Q: The target is a helicase helix-turn-helix domain-containing protein from Pediococcus, possibly just one domain of it: MMTKLEFSDFLLQFMSESDWRRSKVFFNNLIGRRTVSNLFWGAQYGLLPFFNLFKHLSATDFQKSLHALSQQGLILYQDNKVRLTKQGVKQKQIFTPIIALFKFKGIGLYTNIETVQSCIQLAVQITSEFAFQNNRYYPIQASGQIMNFCKKWFSQNKSRTLPQQLEKELSIFLAKLSDDDANAFANRFIGHENYGLTDQQIASALEISNFDWELKKLDLMTQFISWTQSDSDQAPLCAQLVAPWLKQTPVSMSSDLSYQLFLKYTNLDRVAQLRQVKLNTIKEHLLEAAILLPDFPFTQLLPASFPDKVLSYLNATPPQQWQFATVVQLDSKISFFEFRLLQIQRGPISYVD

The starting design is a 94-residue minibinder: MFGLGDLSDEEQRKLIKEARKFFEEARERLRELKEEARSGSGDPEEIIREVKEILKEAKEYRKENPGLPFLVNLQYPLVKIMAKRIIRILRRRM

The two are predicted to dock like this:
Amino acid sequence: MMTKLEFSDFLLQFMSESDWRRSKVFFNNLIGRRTVSNLFWGAQYGLLPFFNLFKHLSATDFQKSLHALSQQGLILYQDNKVRLTKQGVKQKQIFTPIIALFKFKGIGLYTNIETVQSCIQLAVQITSEFAFQNNRYYPIQASGQIMNFCKKWFSQNKSRTLPQQLEKELSIFLAKLSDDDANAFANRFIGHENYGLTDQQIASALEISNFDWELKKLDLMTQFISWTQSDSDQAPLCAQLVAPWLKQTPVSMSSDLSYQLFLKYTNLDRVAQLRQVKLNTIKEHLLEAAILLPDFPFTQLLPASFPDKVLSYLNATPPQQWQFATVVQLDSKISFFEFRLLQIQRGPISYVD
Amino acid sequence: MFGLGDLSDEEQRKLIKEARKFFEEARERLRELKEEARSGSGDPEEIIREVKEILKEAKEYRKENPGLPFLVNLQYPLVKIMAKRIIRILRRRM
């Protein structure tokens, strides 16, 4: 009997044998908390591909998973930091190949994937009931925003051929999947005299854990979203359901506004004045952009050179291990903003492509 | 079939139920054949013939029942995907 992938095994993927890592960074990235500190360390720990994919994860269940891993001897857990034991490394390696099959591509930075999922499921239900002229059904639970969006989508595309058009688009997508994945994706839909399979029924049919199925659902939705964007000529109906929920940048709207103004005026105080916010808020917005965007203009915010003492320290130490107190002692003119920008510039590539 | 809108609600539910059962049975038969294909049991040429017959039956069923709801019609692409997978498995082993 093979060990089934559980959430606690998934957490091991973000841990290190050699370095202590802050457990709260894992939780905050998985639920989509967009503070600069969480994003910076999320990038350092390799969490950004999974950002916001577990929005409803409870702190209690997260803590239970960490304590269980510690009691099993797989991690050392103290002072809100974790590190893999040698046994933990072995356990991590069992599931690394399975998890590597999922290509989430940081989709949670661009959208709330649950919203897109609800829109597709509701649109399918509406279309199915329309084909039978039925307006007396219980719609899938969705926010008023999602409900109004799907009604507008339906009104814009309403025709006698809408069900056949949607069937054709979905069939094209299904053909790109394995037979097991296509069956799992298609049989979740609810419609006229069609009640859909539950998550438990699908996980059982696939002979995988419920958690493994949660990952596969996210992966299938990521593939669907990507397909509607790359092959929109083959998927005009599905693209209309996806595109309005998908940001063009991984950066939050507020931070992108500050970043665009900075590109125009190249003066932080002027951007703060135009945005009517504190200077420190603009600095946080620019740090978010620096973490998430590939062509961030570091040279417009960093000094042209640093003292040789500072460079010697920085070159001898990995960026994630730099200490601001040490750098300030070597050159008191370096701000924390400049220090963090330099860590981002010299650290691992964090943008998703 | 000639437009489910011309049938009573009871007749519609019956036809939809029969169609779902047909496609469920087709997929179940294909799962059994897929297991035979993976395990190396049975004659590959006979498995391919049976898979092609199941696909032919599903194609004809869809043609004979054009008014079925699109979620039921979506079951045909699933049968097709499964059939192609089994044939691909067998051709790699032959």
């Amino acid at each position: 009997m093979m060990t089934k992938l559980e959430f606690s095994d998934f957490l091991l993927q973000f841990m290190s044998e050699s370095d202590w890592r802050r457990s709260k960074v894992f939780f905050n990235n998985l639920i989509g908390r967009r503070t600069v500190s969480n994003l910076f360390w999320g990038a350092q720990y390799g969490l950004l591909p999974f950002f916001n994919l577990f929005k409803h994860l409870s702190a209690t269940d997260f803590q239970k998973s960490l304590h269980a891993l510690s009691q099993q001897g797989l991690i050392l857990y103290q002072d809100n930091k974790v590190r893999l034991t040698k046994q933990g490394v072995k356990q991590k390696q069992i599931f690394t190949p399975i998890i590597a099959l999922f290509k989430f591509k940081g989709i949670g930075l661009y959208t709330n994937i649950e919203t897109v999922q609800s829109c597709i499921q509701l649109a399918v239900q509406i279309t199915s009931e329309f084909a039978f002229q039925n307006n007396r059904y219980y719609p899938i639970q969705a926010s008023g925003q999602i409900m109004n969006f799907c009604k507008k989508w339906f009104s814009q595309n309403k025709s006698r051929t809408l069900p056949q058009q949607l069937e054709k688009e979905l069939s094209i997508f299904l053909a790109k999947l394995s037979d097991d994945d296509a069956n799992a994706f298609a049989n979740r839909f609810i419609g006229h005299e069609n009640y859909g399979l539950t998550d438990q029924q699908i996980a059982s049919a696939l002979e995988i854990s419920n958690f493994d199925w949660e990952l596969k659902k996210l992966d299938l939705m990521t593939q669907f979203i990507s397909w509607t964007q790359s092959d929109s000529d083959q998927a005009p109906l599905c693209a209309q359901l996806v595109a309005p929920w998908l940001k063009q940048t991984p950066v939050s709207m507020s931070s992108d506004l500050s970043y665009q103004l900075f590109l125009k005026y190249t003066n932080l105080d002027r951007v703060a004045q135009l945005r009517q916010v504190k200077l420190n808020t603009i600095k946080e917005h620019l740090l978010e952009a620096a973490i998430l965007l590939p062509d961030f203009p570091f040279t417009q915010l960093l000094p042209a050179s640093f003292p040789d003492k500072v460079l010697s320290y920085l070159n001898a130490t990995p960026p994630q291990q730099w200490q601001f107190a040490t750098v300030v002692q070597l050159d008191s003119k370096i701000s924390f903003f400049e220090f963090r920008l330099l860590q981002i510039q010299r650290g691992p590539i964090s943008y998703v492509d | 079939m000639f437009g489910l809108g011309d049938l009573s609600d009871e007749e519609q539910r019956k036809l939809i139920k029969e169609a779902r059962k047909f496609f469920e049975e087709a997929r179940e038969r294909l799962r059994e054949l897929k297991e035979e294909a993976r395990s190396g049991s049975g004659d590959p040429e006979e498995i391919i013939r049976e898979v092609k017959e199941i696909l032919k039956e599903a194609k004809e069923y869809r043609k004979e029942n054009p008014g079925l709801p699109f979620l039921v019609n979506l079951q045909y692409p699933l049968v097709k995907i499964m059939a192609k997978r089994i044939i691909r498995i067998l051709r790699r082993r032959m």

Where do they meet?

A: The structures here, and every effect on binding, are computed predictions rather than measurements. The target offers a largely helical site, with hydrophobic residues such as Val124, Leu166, Leu170 and Leu174 alongside acidic Glu167, Asp179 and Asp180, and a loop from Phe189 to Tyr195. The binder lays its third helix along this surface, with further contacts mostly from its first helix. Each variant is compared with the template, meaning the best design so far.

Q: What does R62H do, in the binder's second helix?

A: It ranks worse, so the template keeps Arg62. The arginine forms a salt bridge with the target's Glu167, whereas the shorter, mostly neutral histidine only grazes it. That is the visible difference, though one substitution cannot show that the bridge itself is what matters.

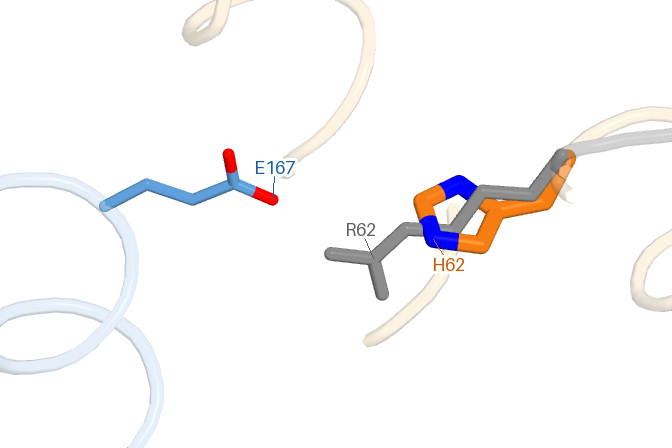
R62H beside the target's Glu167, with the old side chain in gray, the new one in orange and target residues in blue. Dashes in these pictures mark polar contacts in a single prediction; the text follows the consensus of the predictions, so the two can differ.

Q: What about R27F, in the first helix?

A: Predicted binding is improved, and this variant becomes the template. Arg27 hydrogen-bonds to the target's Asn183, while the phenylalanine ring lies against both Asn183 and Asp179. Elsewhere, the binder's Arg85 gains a salt bridge with Asp179 and hydrogen bonds to the backbone of Ala175 and Leu177. Some contacts go: the binder's Lys34, Gln75 and Leu78 let go of Asp180, Asn187 and Ala186, respectively. The gain may come from the ring's packing, the adjustment around it, or both.

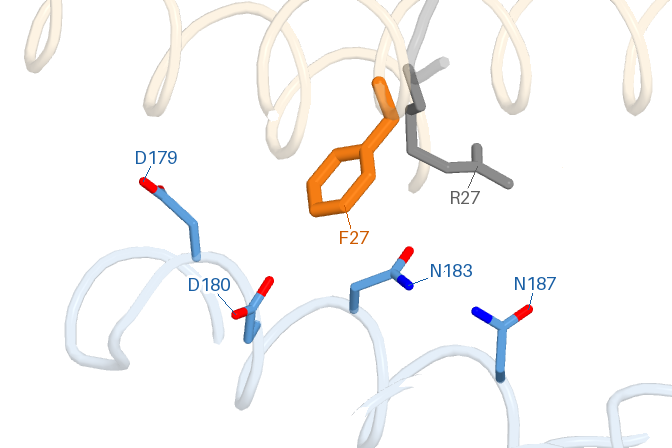
R27F with the target's Asp179, Asp180, Asn183 and Asn187.

Q: How does L78I fare, in the third helix?

A: It ranks better and is carried forward. Leu78 rests on the target's Leu174, Ala182 and Asn183; isoleucine keeps the hydrophobic pair and leaves the asparagine. It is the same size as leucine but branches nearer the backbone, so it may simply fit this patch more closely.

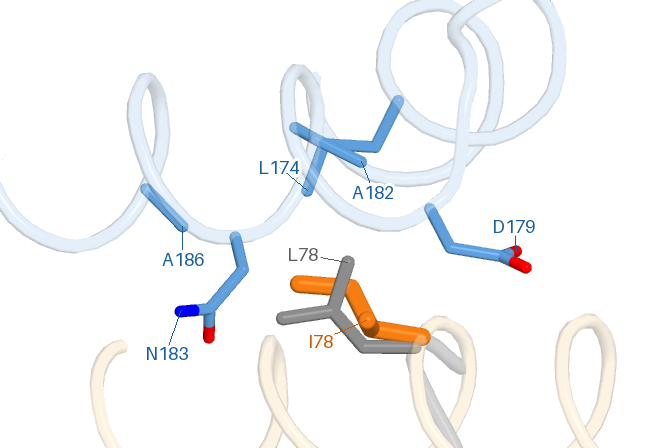
L78I among the target's Leu174, Asp179, Ala182, Asn183 and Ala186.

Q: And F70L, at the start of that helix?

A: This improves predicted binding, and Leu70 joins the template. Phe70 spreads across the target's Val124, Thr127, Ser128, Pro163, Leu166 and Glu167, while leucine settles on Leu166 and Glu167. The binder's Arg20 also picks up a hydrogen bond to the backbone of Glu193. Perhaps the smaller side chain lets the binder seat more comfortably; touching more of the target does not guarantee a better rank.

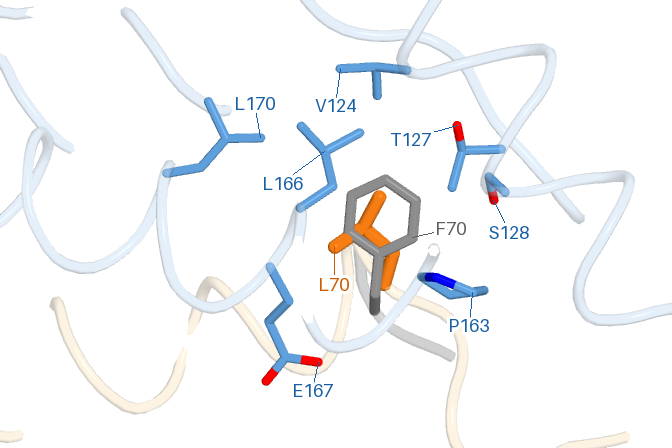
F70L with the target's Val124, Thr127, Ser128, Pro163, Leu166, Glu167 and Leu170.

Q: What happens next door with L71F?

A: The variant ranks far worse, and Leu71 stays. Leucine nestles against the target's Val124, Phe189, Ile190 and Asn194, but phenylalanine retains only Asn194. The disturbance spreads: the binder's Arg20 and Arg31 lose their backbone hydrogen bonds to Glu193 and Ala205, and its Leu74 leaves Ser171. New contacts, including hydrogen bonds to the target's His192 and Asn194, do not compensate. The rigid ring is probably too bulky for this hydrophobic pocket.

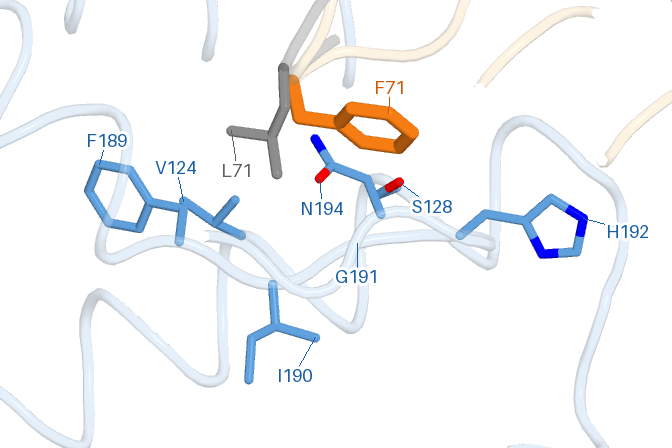
L71F with the target's Val124, Ser128, Phe189, Ile190, Gly191, His192 and Asn194.

Q: What does R85K do, farther along the third helix?

A: Predicted binding is greatly reduced, so the edit is dropped. Both side chains form a salt bridge with the target's Asp179, but only arginine also hydrogen-bonds to the backbone of Ala175 and Leu177. The binder's Arg20 shifts too, from the Glu193 backbone to Asn187 and Asn194. Charge alone seems insufficient: arginine's broad guanidinium group can reach several acceptors at once, which lysine's compact amine does less easily.

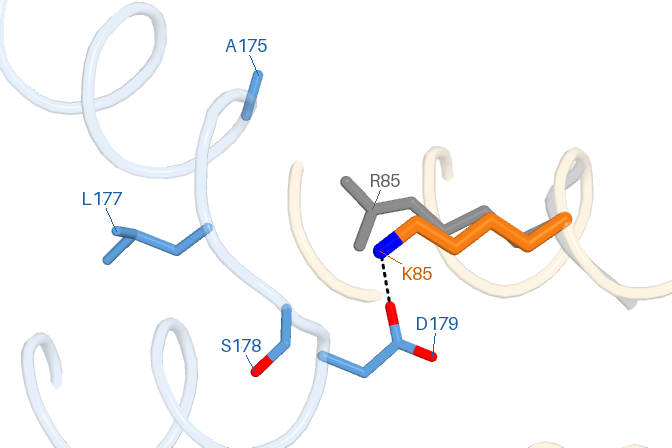
R85K beside the target's Ala175, Leu177, Ser178 and Asp179.

Q: How about F2I, in the loop at the binder's N-terminus?

A: It ranks about the same, and the template is left as it is. Neither phenylalanine nor isoleucine makes lasting contact with the target, so the swap has little interface to affect.

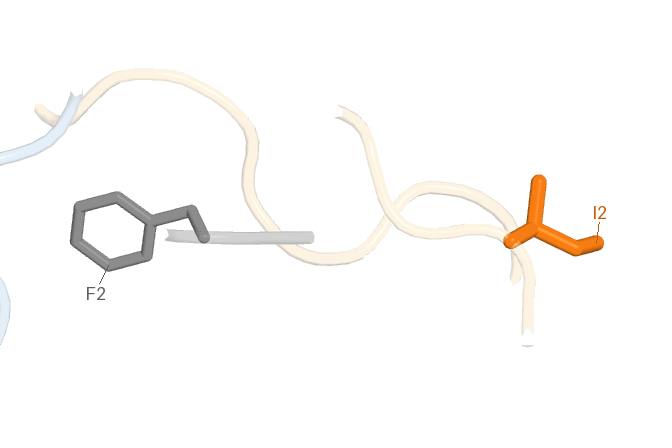
F2I, with the old binder laid onto the new pose and no target residue close enough to be drawn.

Q: What comes of R31Q, in the first helix?

A: Predicted binding is reduced, and Arg31 is retained. Arginine pairs its charge with the target's Asp180 and hydrogen-bonds to the backbone of Ala205. Glutamine manages a hydrogen bond to Asp180 but loses the Ala205 link. Being shorter and neutral, it probably cannot serve both partners.

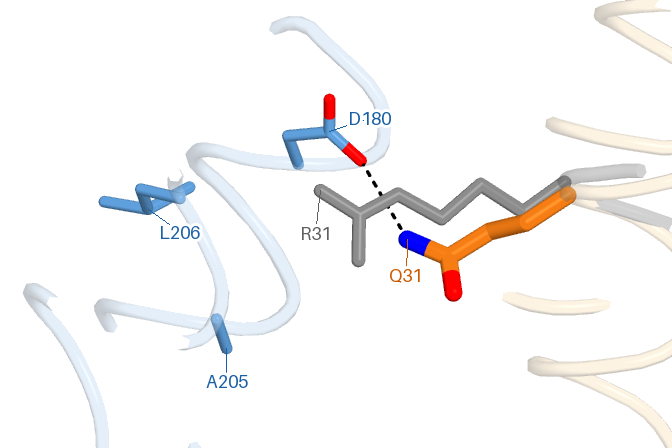
R31Q with the target's Asp180, Ala205 and Leu206.

Q: Returning to position 27, what does F27N do?

A: It ranks far worse, so Phe27 remains. The ring covers the target's Asp179 and Asn183, whereas asparagine finds no consistent partner. Nearby contacts reshuffle: the binder's Ile78 trades Leu174 for Asn183, and its Arg31 loses the Ala205 backbone. Taken with the original arginine, this suggests that a broad packing surface serves better here than a polar group, even though the target's side chains are polar themselves.

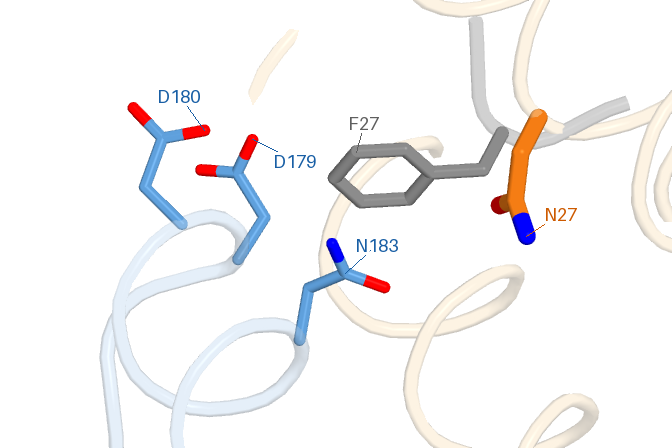
F27N with the target's Asp179, Asp180 and Asn183.

Q: And I78A, in the third helix?

A: This ranks far below the template and is discarded. Ile78 sits on the target's Leu174 and Ala182; with alanine, the prediction yields no trustworthy arrangement of the complex, so new contacts cannot be described. A methyl group presumably leaves too much space unfilled, where leucine and isoleucine both supply hydrophobic bulk.

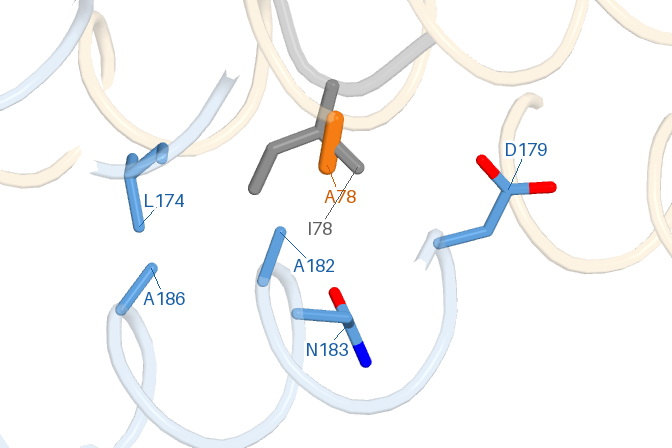
I78A with the target's Leu174, Asp179, Ala182, Asn183 and Ala186.

Q: What about its neighbour, with P77K?

A: The variant ranks better and takes over as the template. Pro77 rests against the target's Ser171, which lysine only brushes, so the contacts do not explain the gain. Removing a proline may make the helix more regular, and a positive charge may suit the acidic surroundings, but both ideas are inferences.

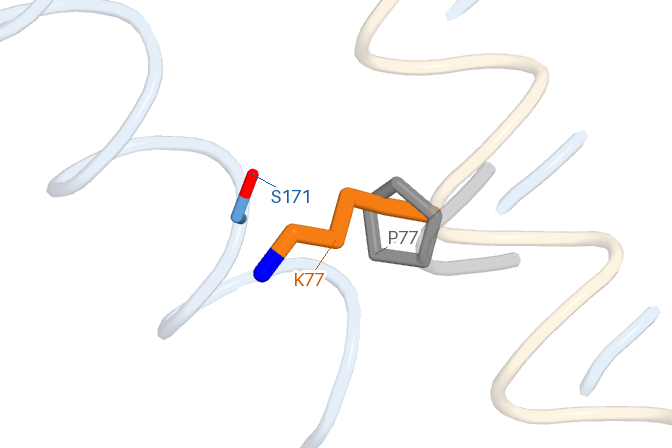
P77K beside the target's Ser171.

Q: How does N73E do, one helical turn earlier?

A: Predicted binding is essentially unchanged, and Asn73 stays. Asparagine lies against the target's Glu167 and hydrogen-bonds to it. Glutamate keeps the packing but loses that bond and brings like charges together. Meanwhile, Glu167 changes salt-bridge partners, from the binder's Arg62 to its Lys77, which may help cushion the repulsion.

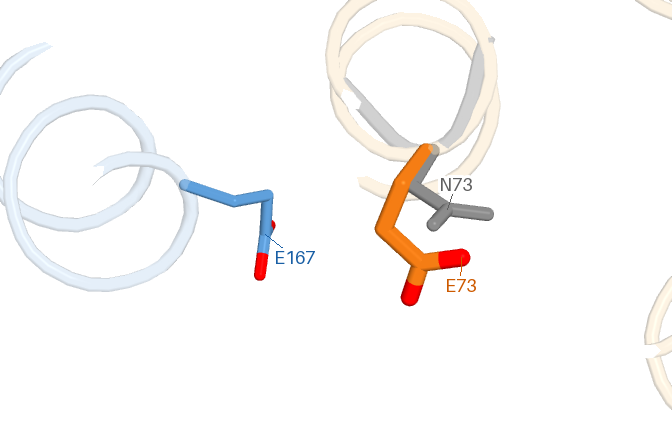
N73E beside the target's Glu167.

Q: What does L68Q do, in the loop before the third helix?

A: It ranks level with the template and is not adopted. Leucine and glutamine each make only glancing contact with the target's Phe132, so polarity seems to matter little at this edge. Elsewhere, the binder's Gln12 meets His192, its Lys77 pairs with Glu167 and its Leu70 loses touch with Pro163, to no clear net effect.

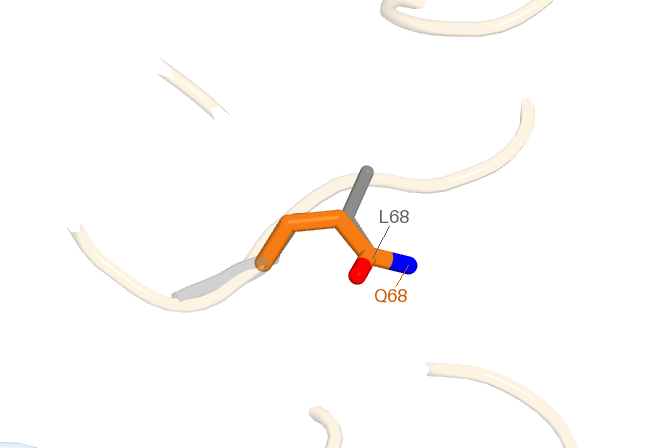
L68Q, with no target residue close enough to be drawn.

Q: And R62K, in the second helix?

A: The rank hardly moves, so Arg62 is kept. Its salt bridge with the target's Glu167 disappears, and lysine holds no stable contact in its place. The bridge therefore looks dispensable in this template, and its loss alone may not explain the histidine result. A nearby positive charge could be enough, although histidine was assessed in an earlier template.

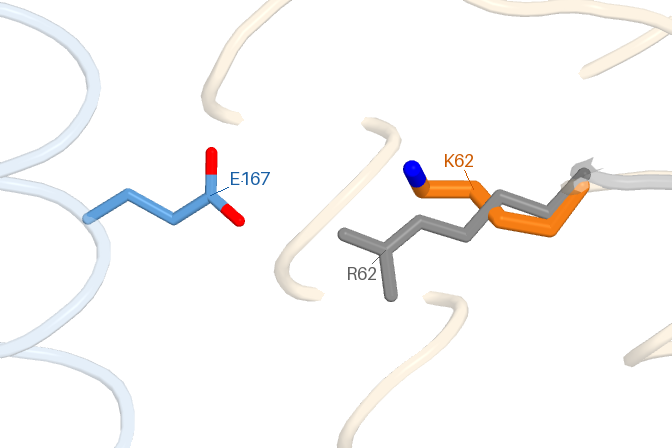
R62K with the target's Glu167.

Q: Which design ranks best overall?

A: The one carrying R27F+F70L+P77K+L78I. It ranks far better than the starting design, and its interface is predicted with confidence. Its sequence is: MFGLGDLSDEEQRKLIKEARKFFEEAFERLRELKEEARSGSGDPEEIIREVKEILKEAKEYRKENPGLPLLVNLQYKIVKIMAKRIIRILRRRM

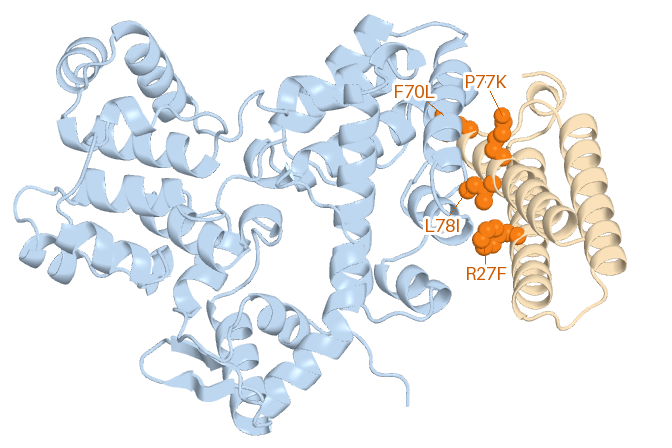
The whole final complex, with the target in pale blue, the binder in pale orange and the side chains that differ from the start as orange spheres.

Q: What does this target want from a binder?

A: The predictions favor a helix with closely fitted aliphatic side chains: leucine at binder position 70 against the target's Leu166, leucine at 71 against Val124, Phe189 and Ile190, and isoleucine at 78 on Leu174 and Ala182. The binder's Leu74 packs between them, though no variant tests it. Position 27 does best with an aromatic ring over the target's Asp179 and Asn183. Arginines are favored at 31 and 85, where each joins an aspartate to the target's backbone, and lysine is preferred to proline at 77.

The predictions disfavor phenylalanine at 70 or 71, alanine at 78, asparagine at 27, glutamine at 31, lysine at 85 and histidine at 62. Positions 2, 68 and 73 tolerate the edits tried, as does 62 with lysine. Overall, the modelled interface rewards hydrophobic side chains of matching size, flanked by arginines that offer hydrogen bonds as well as charge.